# Shaping a minibinder for a mycobacterial NTF2 family protein

A proline, with its rigid, nonpolar ring, closes the chain of our target, a nuclear transport factor 2 family protein from Mycobacterium.

Target sequence: MAASESMSDDEARAVAANTARVWMRERNDRHLANLEALSCSETHDGALAREIGFVRNGEPFQKFEPSAVARFTRDGPVWTLDVFHAGGGGEMFTFRIRNGEILVCQADSAPIP

Starting minibinder, 63 residues: MTDEELYEKLRKDLPEGSPARKLLAIYYESNKERMLKLKGMSPEEAIEYLREMAEKYGIEAEA

In silico complex, binder last:
């Protein structure tokens, strides 16, 4: 998905939110190739790697639907966004901007606002 | 009062789709400690707290 470090805060937040929504959709639908293309290639441990692994290995998981977004941060090419799910729980997604694209590189439990 | 009763009571006074109502749902679904904090407030205080925190944290609904 196209992104630039020079985007306005509003544009960057919207791009991050859309990227997270698309990433979660491809996960929920088990579209491995698309999920990998949206993700950093260096995600070999942690929660993001585990979620991709569930899809790759055909393991069961609960589908999550985003219901709200919250805290957005930027530090150069590294962006974060908190995304909360319908029914509870949330992730803080970490993105990186590379070659004019935004990629999902990490997911952690979102802090409660 | 139970978390469910407090949740239903407060959500009635918050506009559907508002950031504050969305934050209340996040608390109810995910965090007993925040629900306990709201129980320690008057209904008016709890509503204002939700509005302030939703604005502070940039809460927006995802469709």
């Amino acid at each position: 998905m196209a992104a630039s470090e020079s985007m306005s805060d509003d544009e960057a937040r919207a791009v991050a939110a859309n990227t997270a929504r698309v990433w979660m959709r491809e996960r929920n639908d088990r579209h491995l190739a698309n999920l990998e293309a949206l993700s950093c290639s260096e995600t070999h441990d942690g929660a993001l790697a585990r979620e991709i692994g569930f899809v790759r290995n055909g393991e069961p998981f609960q589908k999550f639907e985003p219901s709200a977004v919250a805290r957005f941060t930027r530090d150069g090419p590294v962006w974060t966004l908190d995304v909360f799910h319908a029914g509870g729980g949330g992730e803080m997604f970490t993105f990186r901007i590379r070659n004019g694209e935004i990629l999902v590189c990490q997911a952690d439990s979102a802090p409660i606002p | 009062m139970t978390d469910e009763e407090l949740y239903e009571k407060l959500r009635k006074d918050l506009p559907e789709g508002s950031p504050a109502r969305k934050l209340l749902a996040i608390y109810y679904e995910s965090n007993k400690e925040r629900m306990l904090k709201l129980k320690g407030m008057s209904p008016e205080e709890a509503i204002e707290y939700l509005r302030e925190m939703a604005e502070k944290y940039g809460i927006e609904a995802e469709a």

All structures and outcomes here come from computation rather than experiment. Each step makes one or more swaps in the current lead, the best design so far, and the swaps carry forward only if the variant takes its place.

## The binder's helices and tail

Could you say whether L23F/N31D/R34V/Y57R tends to improve or spoil binding? It is predicted to spoil it. The swaps span the binder's second, third and fourth helices and a loop, but neither the start nor the variant docks reliably, so contacts cannot explain the decline.

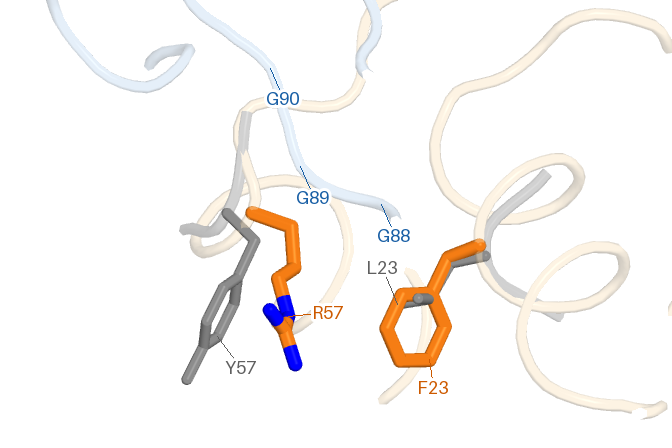
Y57R and L23F with target Gly88, Gly89 and Gly90, the old binder laid onto the new pose, with old side chains gray, new ones orange and target residues blue. The close-ups each come from a single predicted structure, whose polar contacts are dashed; a bond that most other predictions lack is treated as absent in the text.

Does the Y57F/I59W/A61T/E62N variant hold the target more tightly? Seemingly not; its predicted grip loosens. These changes to the fourth helix and the tail beyond it still yield no trustworthy placement, and the start remains the current lead.

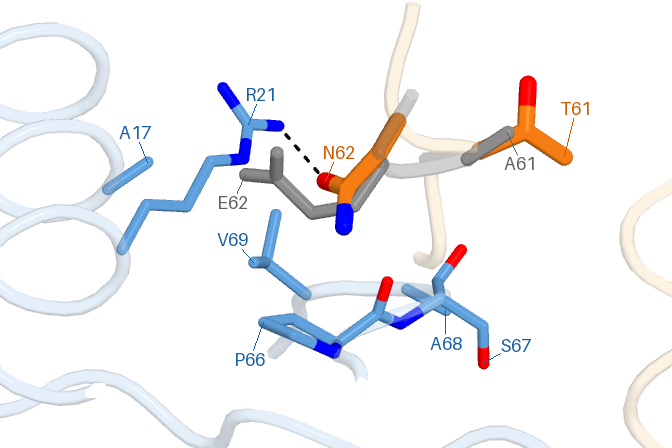
E62N and A61T beside target Ala17, Arg21 and Pro66 to Val69.

If we introduce Y57H/E62L, should we expect the binder to improve? Yes, a large improvement is expected, and this becomes the current lead.

The binder now has a well-defined position. Its His57, in the fourth helix, rests against target Arg71 and Pro113 and forms a backbone-to-backbone hydrogen bond with Arg71. Its Leu62, in the tail, lies along target Pro66, Ser67, Ala68 and Val69, pairing backbones with Ser67. That largely nonpolar stretch probably suits leucine better than charged glutamate, though neither swap can be credited alone.

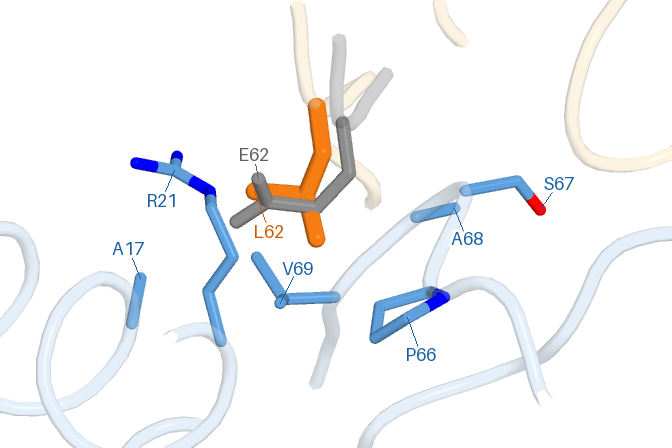
E62L beside target Ala17, Arg21 and Pro66 to Val69.

## Around target Arg13 and the Ser67 to Val69 strand

Would you say R34M/E60D tends to improve or spoil binding? It is predicted to spoil it badly. Binder Arg34, in the third helix, hydrogen-bonds to the backbone of target Pro113, whereas methionine has no side-chain donor and makes no lasting contact. Binder Ile59 also leaves that proline.

In the tail, the shorter Asp60 keeps the salt bridge to target Arg13 and the backbone bond to target Val69. New contacts from binder Lys22, Ser30 and Gly58 apparently fail to compensate for what is lost.

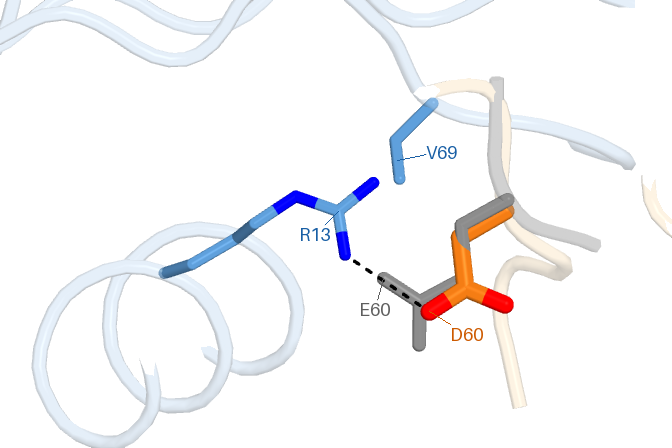
E60D with target Arg13 and Val69.

Does the A61V variant hold on more tightly? Seemingly yes, by prediction, and it becomes the current lead. Like alanine, valine at this tail position only grazes target Ser67 and Ala68. The gains appear elsewhere: binder Lys22 now touches and hydrogen-bonds to target Ser67, and binder Glu29 bonds to the backbone of target Gly88. Valine favors an extended backbone, so it may help by steadying the tail beside the target's strand.

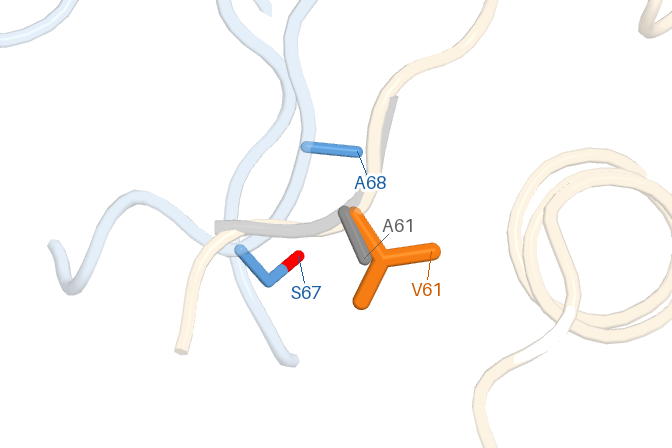
A61V with target Ser67 and Ala68.

If we introduce I26T/Y27F/E29N/E60L, should we expect an improvement? No, expect a steep decline. Binder Leu60 keeps the backbone bond to target Val69 but has no charge to pair with target Arg13. In the second helix, Thr26 trades target Phe84 for Ile112, Phe27 lacks tyrosine's hydroxyl and loses the bond to target Pro113, and Asn29 loses the bond to target Gly88. Several of these losses may contribute.

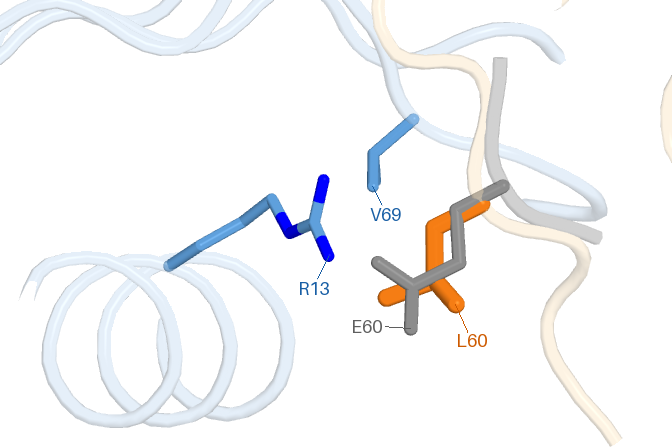
E60L with target Arg13 and Val69.

Is L23E/M53S/E60D/L62K likely to improve or spoil binding? It is predicted to spoil it severely. In the current lead, Leu23 sits against target Pro113, Met53 skims that ring, and Leu62 covers target Arg21 and Pro66 to Val69. The variant has no dependable placement. Charges are plausibly poor replacements for the leucines, with glutamate facing a proline ring and lysine approaching a positive arginine.

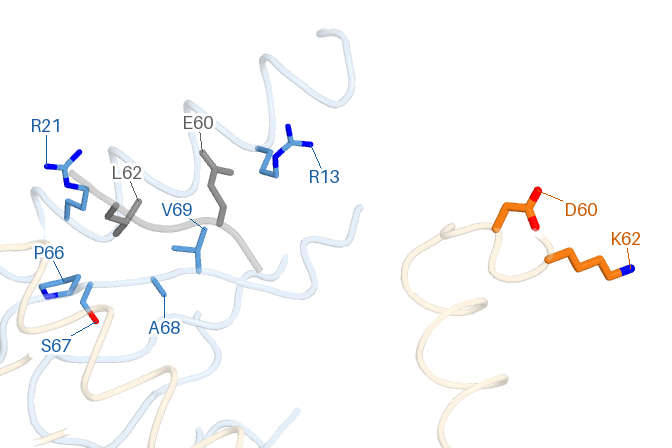
L62K and E60D with target Arg13, Arg21 and Pro66 to Val69, the variant laid onto the earlier design's pose.

Does L23A/N31D/R34K/E60D grip the target more tightly? Seemingly not; its modelled grip loosens. The binder's small Ala23 no longer reaches target Pro113, and its Lys34 merely brushes that residue, without arginine's hydrogen bond. Binder Asp31 still meets target Ile112, and Asp60 retains the salt bridge to target Arg13. Contacts shift elsewhere too, but thinner coverage of the proline is a reasonable suspect.

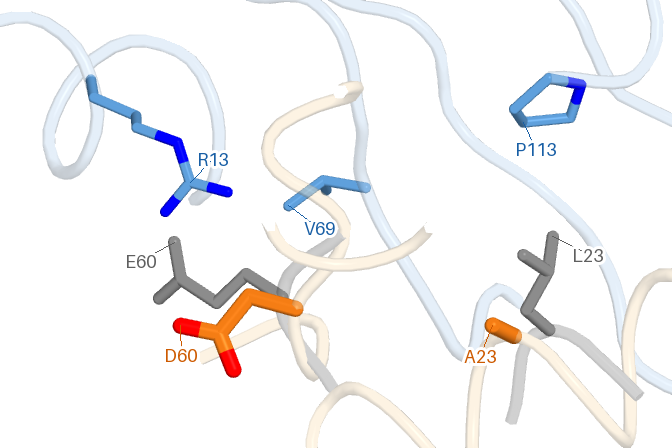
E60D and L23A with target Arg13, Val69 and Pro113.

## The target's glycine run and chain end

Should we expect E29L to improve the binder? No, expect no meaningful change, so Glu29 stays. Leucine at this second-helix position gives up the hydrogen bond to target Gly88 and lies against both Gly87 and Gly88. Either the added contact offsets the bond, or the bond is worth little.

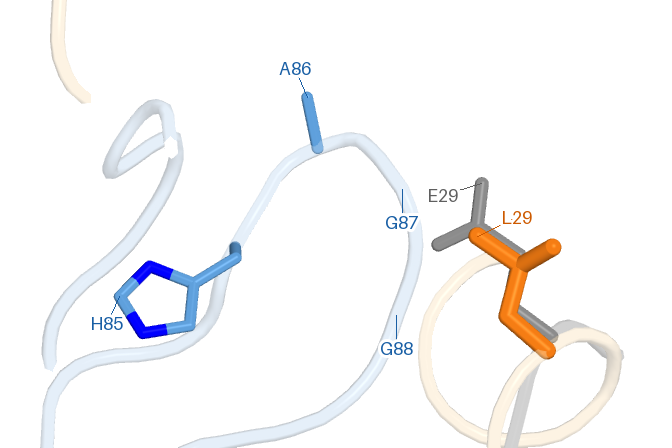
E29L beside target His85, Ala86, Gly87 and Gly88.

Can you tell whether D13M/S30N/N31S/K37L tends to improve or spoil binding? It is predicted to improve it, and all four swaps enter the current lead.

Binder Asn30 keeps the hydrogen bond to the backbone of target Gly89, and Ser31, in the adjoining loop, still touches target Ile112. Binder Arg34 gains a bond to the backbone of that isoleucine, while Glu29 loses its bond to target Gly88. A smaller residue at 31 may give the arginine room. Binder positions 13 and 37 make no lasting target contact before or after, but could contribute through the binder's own helices.

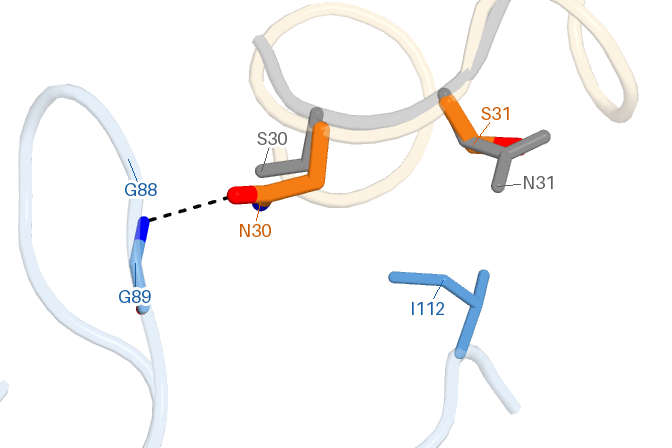
S30N and N31S with target Gly88, Gly89 and Ile112.

Does the Y27D/L62I variant hold on more tightly? Seemingly not; its predicted grip loosens sharply. Binder Tyr27 lies across target Ile112 and Pro113 and hydrogen-bonds to the proline's backbone, whereas the short, charged aspartate hardly reaches either. Binder Ile62 retains leucine's contacts. This points toward the loss of tyrosine, although a cost from isoleucine's different branching cannot be excluded.

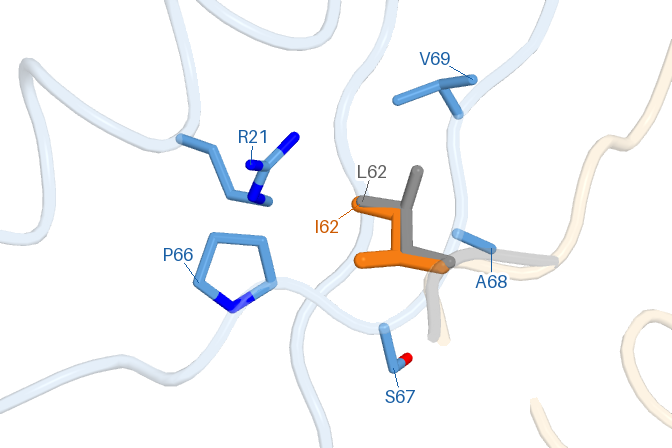
L62I with target Arg21 and Pro66 to Val69.

If we introduce E29H/S31W, should the binder improve? No, expect a large decline. Binder His29 still touches target Gly87, and Trp31 spreads over target Phe84, Ile112 and Pro113. Meanwhile, binder Tyr27 loses its contact with Ile112, Arg34 its bond to that residue, and Ile59 its contact with Pro113. The bulky ring seems to gain its place by displacing useful neighbors.

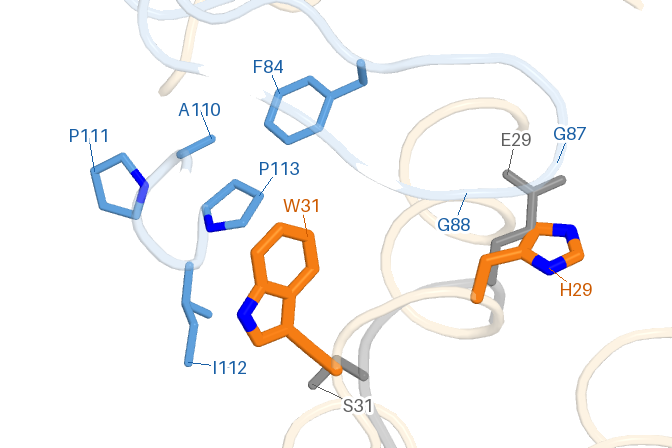
S31W and E29H with target Phe84, Gly87, Gly88 and Ala110 to Pro113.

## Along the binder's second helix

Does Y27T/E29L/I59Q/E60D tend to improve or spoil binding? It is predicted to spoil it greatly. No reliable docking remains. Binder Tyr27 and Ile59 both lean on target Pro113 in the current lead, and small threonine and polar glutamine are probably poor stand-ins. The shorter acid at binder position 60 may add to the cost, while E29L alone makes little difference in an earlier lead.

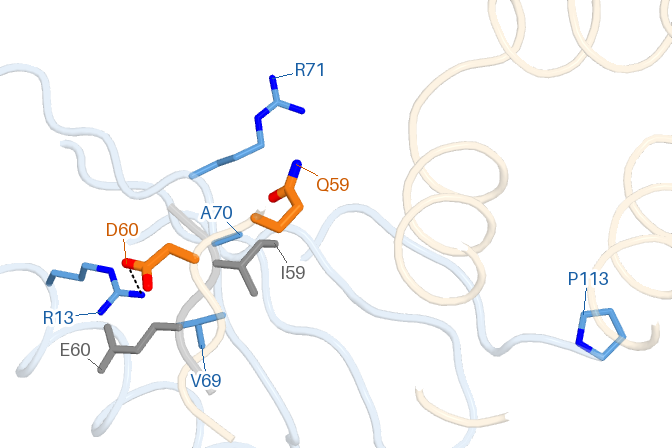
E60D and I59Q with target Arg13, Val69, Ala70, Arg71 and Pro113.

Does the K22H variant hold the target more tightly? Seemingly not; its computed grip is far looser. Histidine, like lysine, hydrogen-bonds to target Ser67 and touches Ser67 and Ala68, so the contacts do not explain the result. Lysine's positive charge or flexible reach may be what matters.

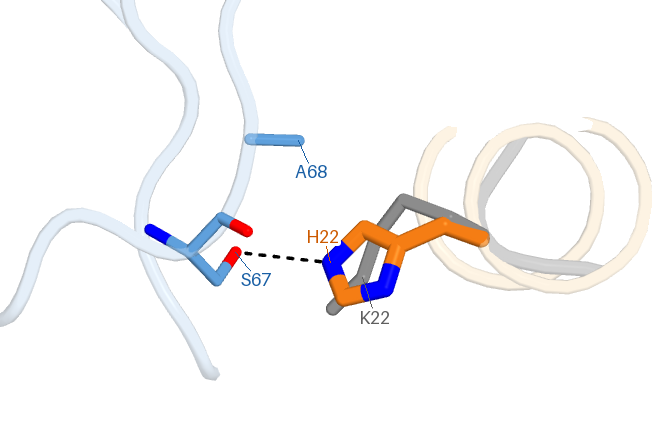
K22H with target Ser67 and Ala68.

With K22N/I26Y/N30H/H57D, should we expect an improvement? No, expect a severe decline. In the current lead, these binder positions meet target Ser67, Phe84, Gly89 and Arg71, respectively, and the variant cannot be placed with confidence. Losing binder Lys22 may hurt again, and the larger rings at 26 and 30 may crowd the helix face, but the effects cannot be separated.

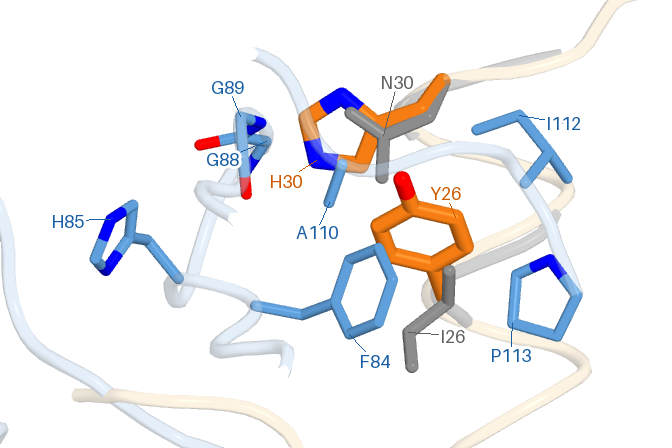
I26Y and N30H with target Phe84, His85, Gly88, Gly89, Ile112 and Pro113, the variant laid onto the earlier design's pose.

Would you say E29D tends to improve or spoil binding? By prediction it seems to do neither, and the current lead stands. The shorter acid touches target Gly88 as well as Gly87, while binder Ile59 slips off target Pro113. Glycines offer no side chain to match, which may explain why both aspartate and leucine are tolerated here.

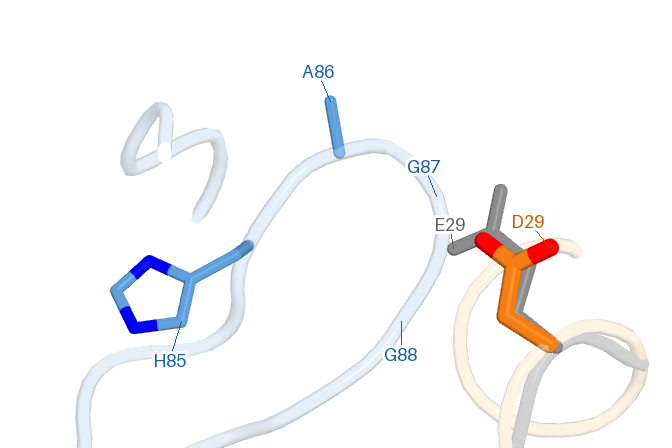
E29D beside target His85, Ala86, Gly87 and Gly88.

Does the Y27I/E29S variant hold on more tightly? Seemingly not; its predicted grip weakens greatly. Binder Ile27 only grazes target Ile112 and loses Pro113 entirely, while binder Ser29 leaves target Gly87 and just skims Gly88. Binder Arg34 and Ile59 also lose packing against the target's end. Since position 29 tolerates other swaps, tyrosine is the likelier loss, suggesting that a nonpolar side chain alone cannot replace it.

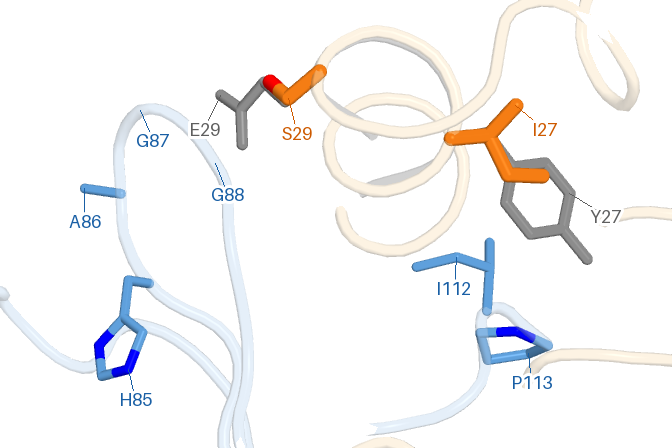
E29S and Y27I with target His85 to Gly88, Ile112 and Pro113.

## The whole interface

The best design overall carries D13M/S30N/N31S/K37L/Y57H/A61V/E62L. Its interface is modelled with confidence, and it is predicted to bind far better than the start.

Final sequence: MTDEELYEKLRKMLPEGSPARKLLAIYYENSKERMLLLKGMSPEEAIEYLREMAEKHGIEVLA

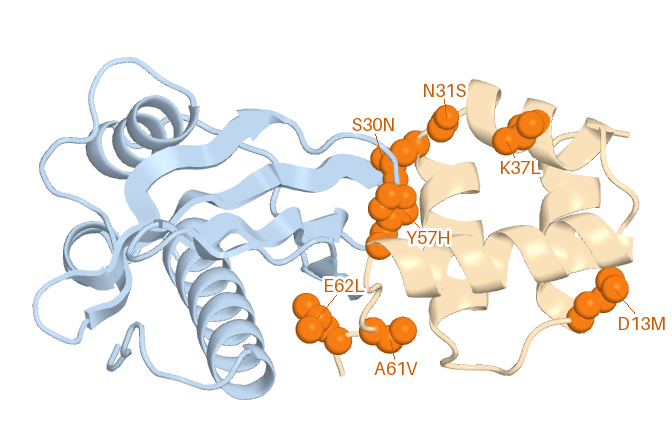
The final complex, with the target pale blue, the binder pale orange and side chains that differ from the start as orange spheres.

The predictions favor a binder that pairs backbones with the target's Ser67 to Arg71 stretch, through binder His57, Glu60 and Leu62. The preferred tail has glutamate at 60 for target Arg13, valine at 61, and a nonpolar leucine at 62 for target Pro66 to Val69. Binder Lys22 works beside it, and single swaps support both that lysine and Val61.

They also favor enclosing target Ile112 and Pro113. The binder does this with nonpolar Leu23 and Ile59, the ring and hydroxyl of Tyr27, a small Ser31, and hydrogen bonds from Arg34. Nearby, its nonpolar Ile26 covers target Phe84, and its polar Asn30 bonds to target Gly89. Binder position 29 is more forgiving, accepting glutamate, aspartate or leucine.

In the binder, the predictions argue against histidine at 22 and, on the less certain evidence of combined swaps, against replacing Tyr27 or Arg34, adding bulk at 31, placing charge at 23 or 62, and shortening or neutralizing Glu60.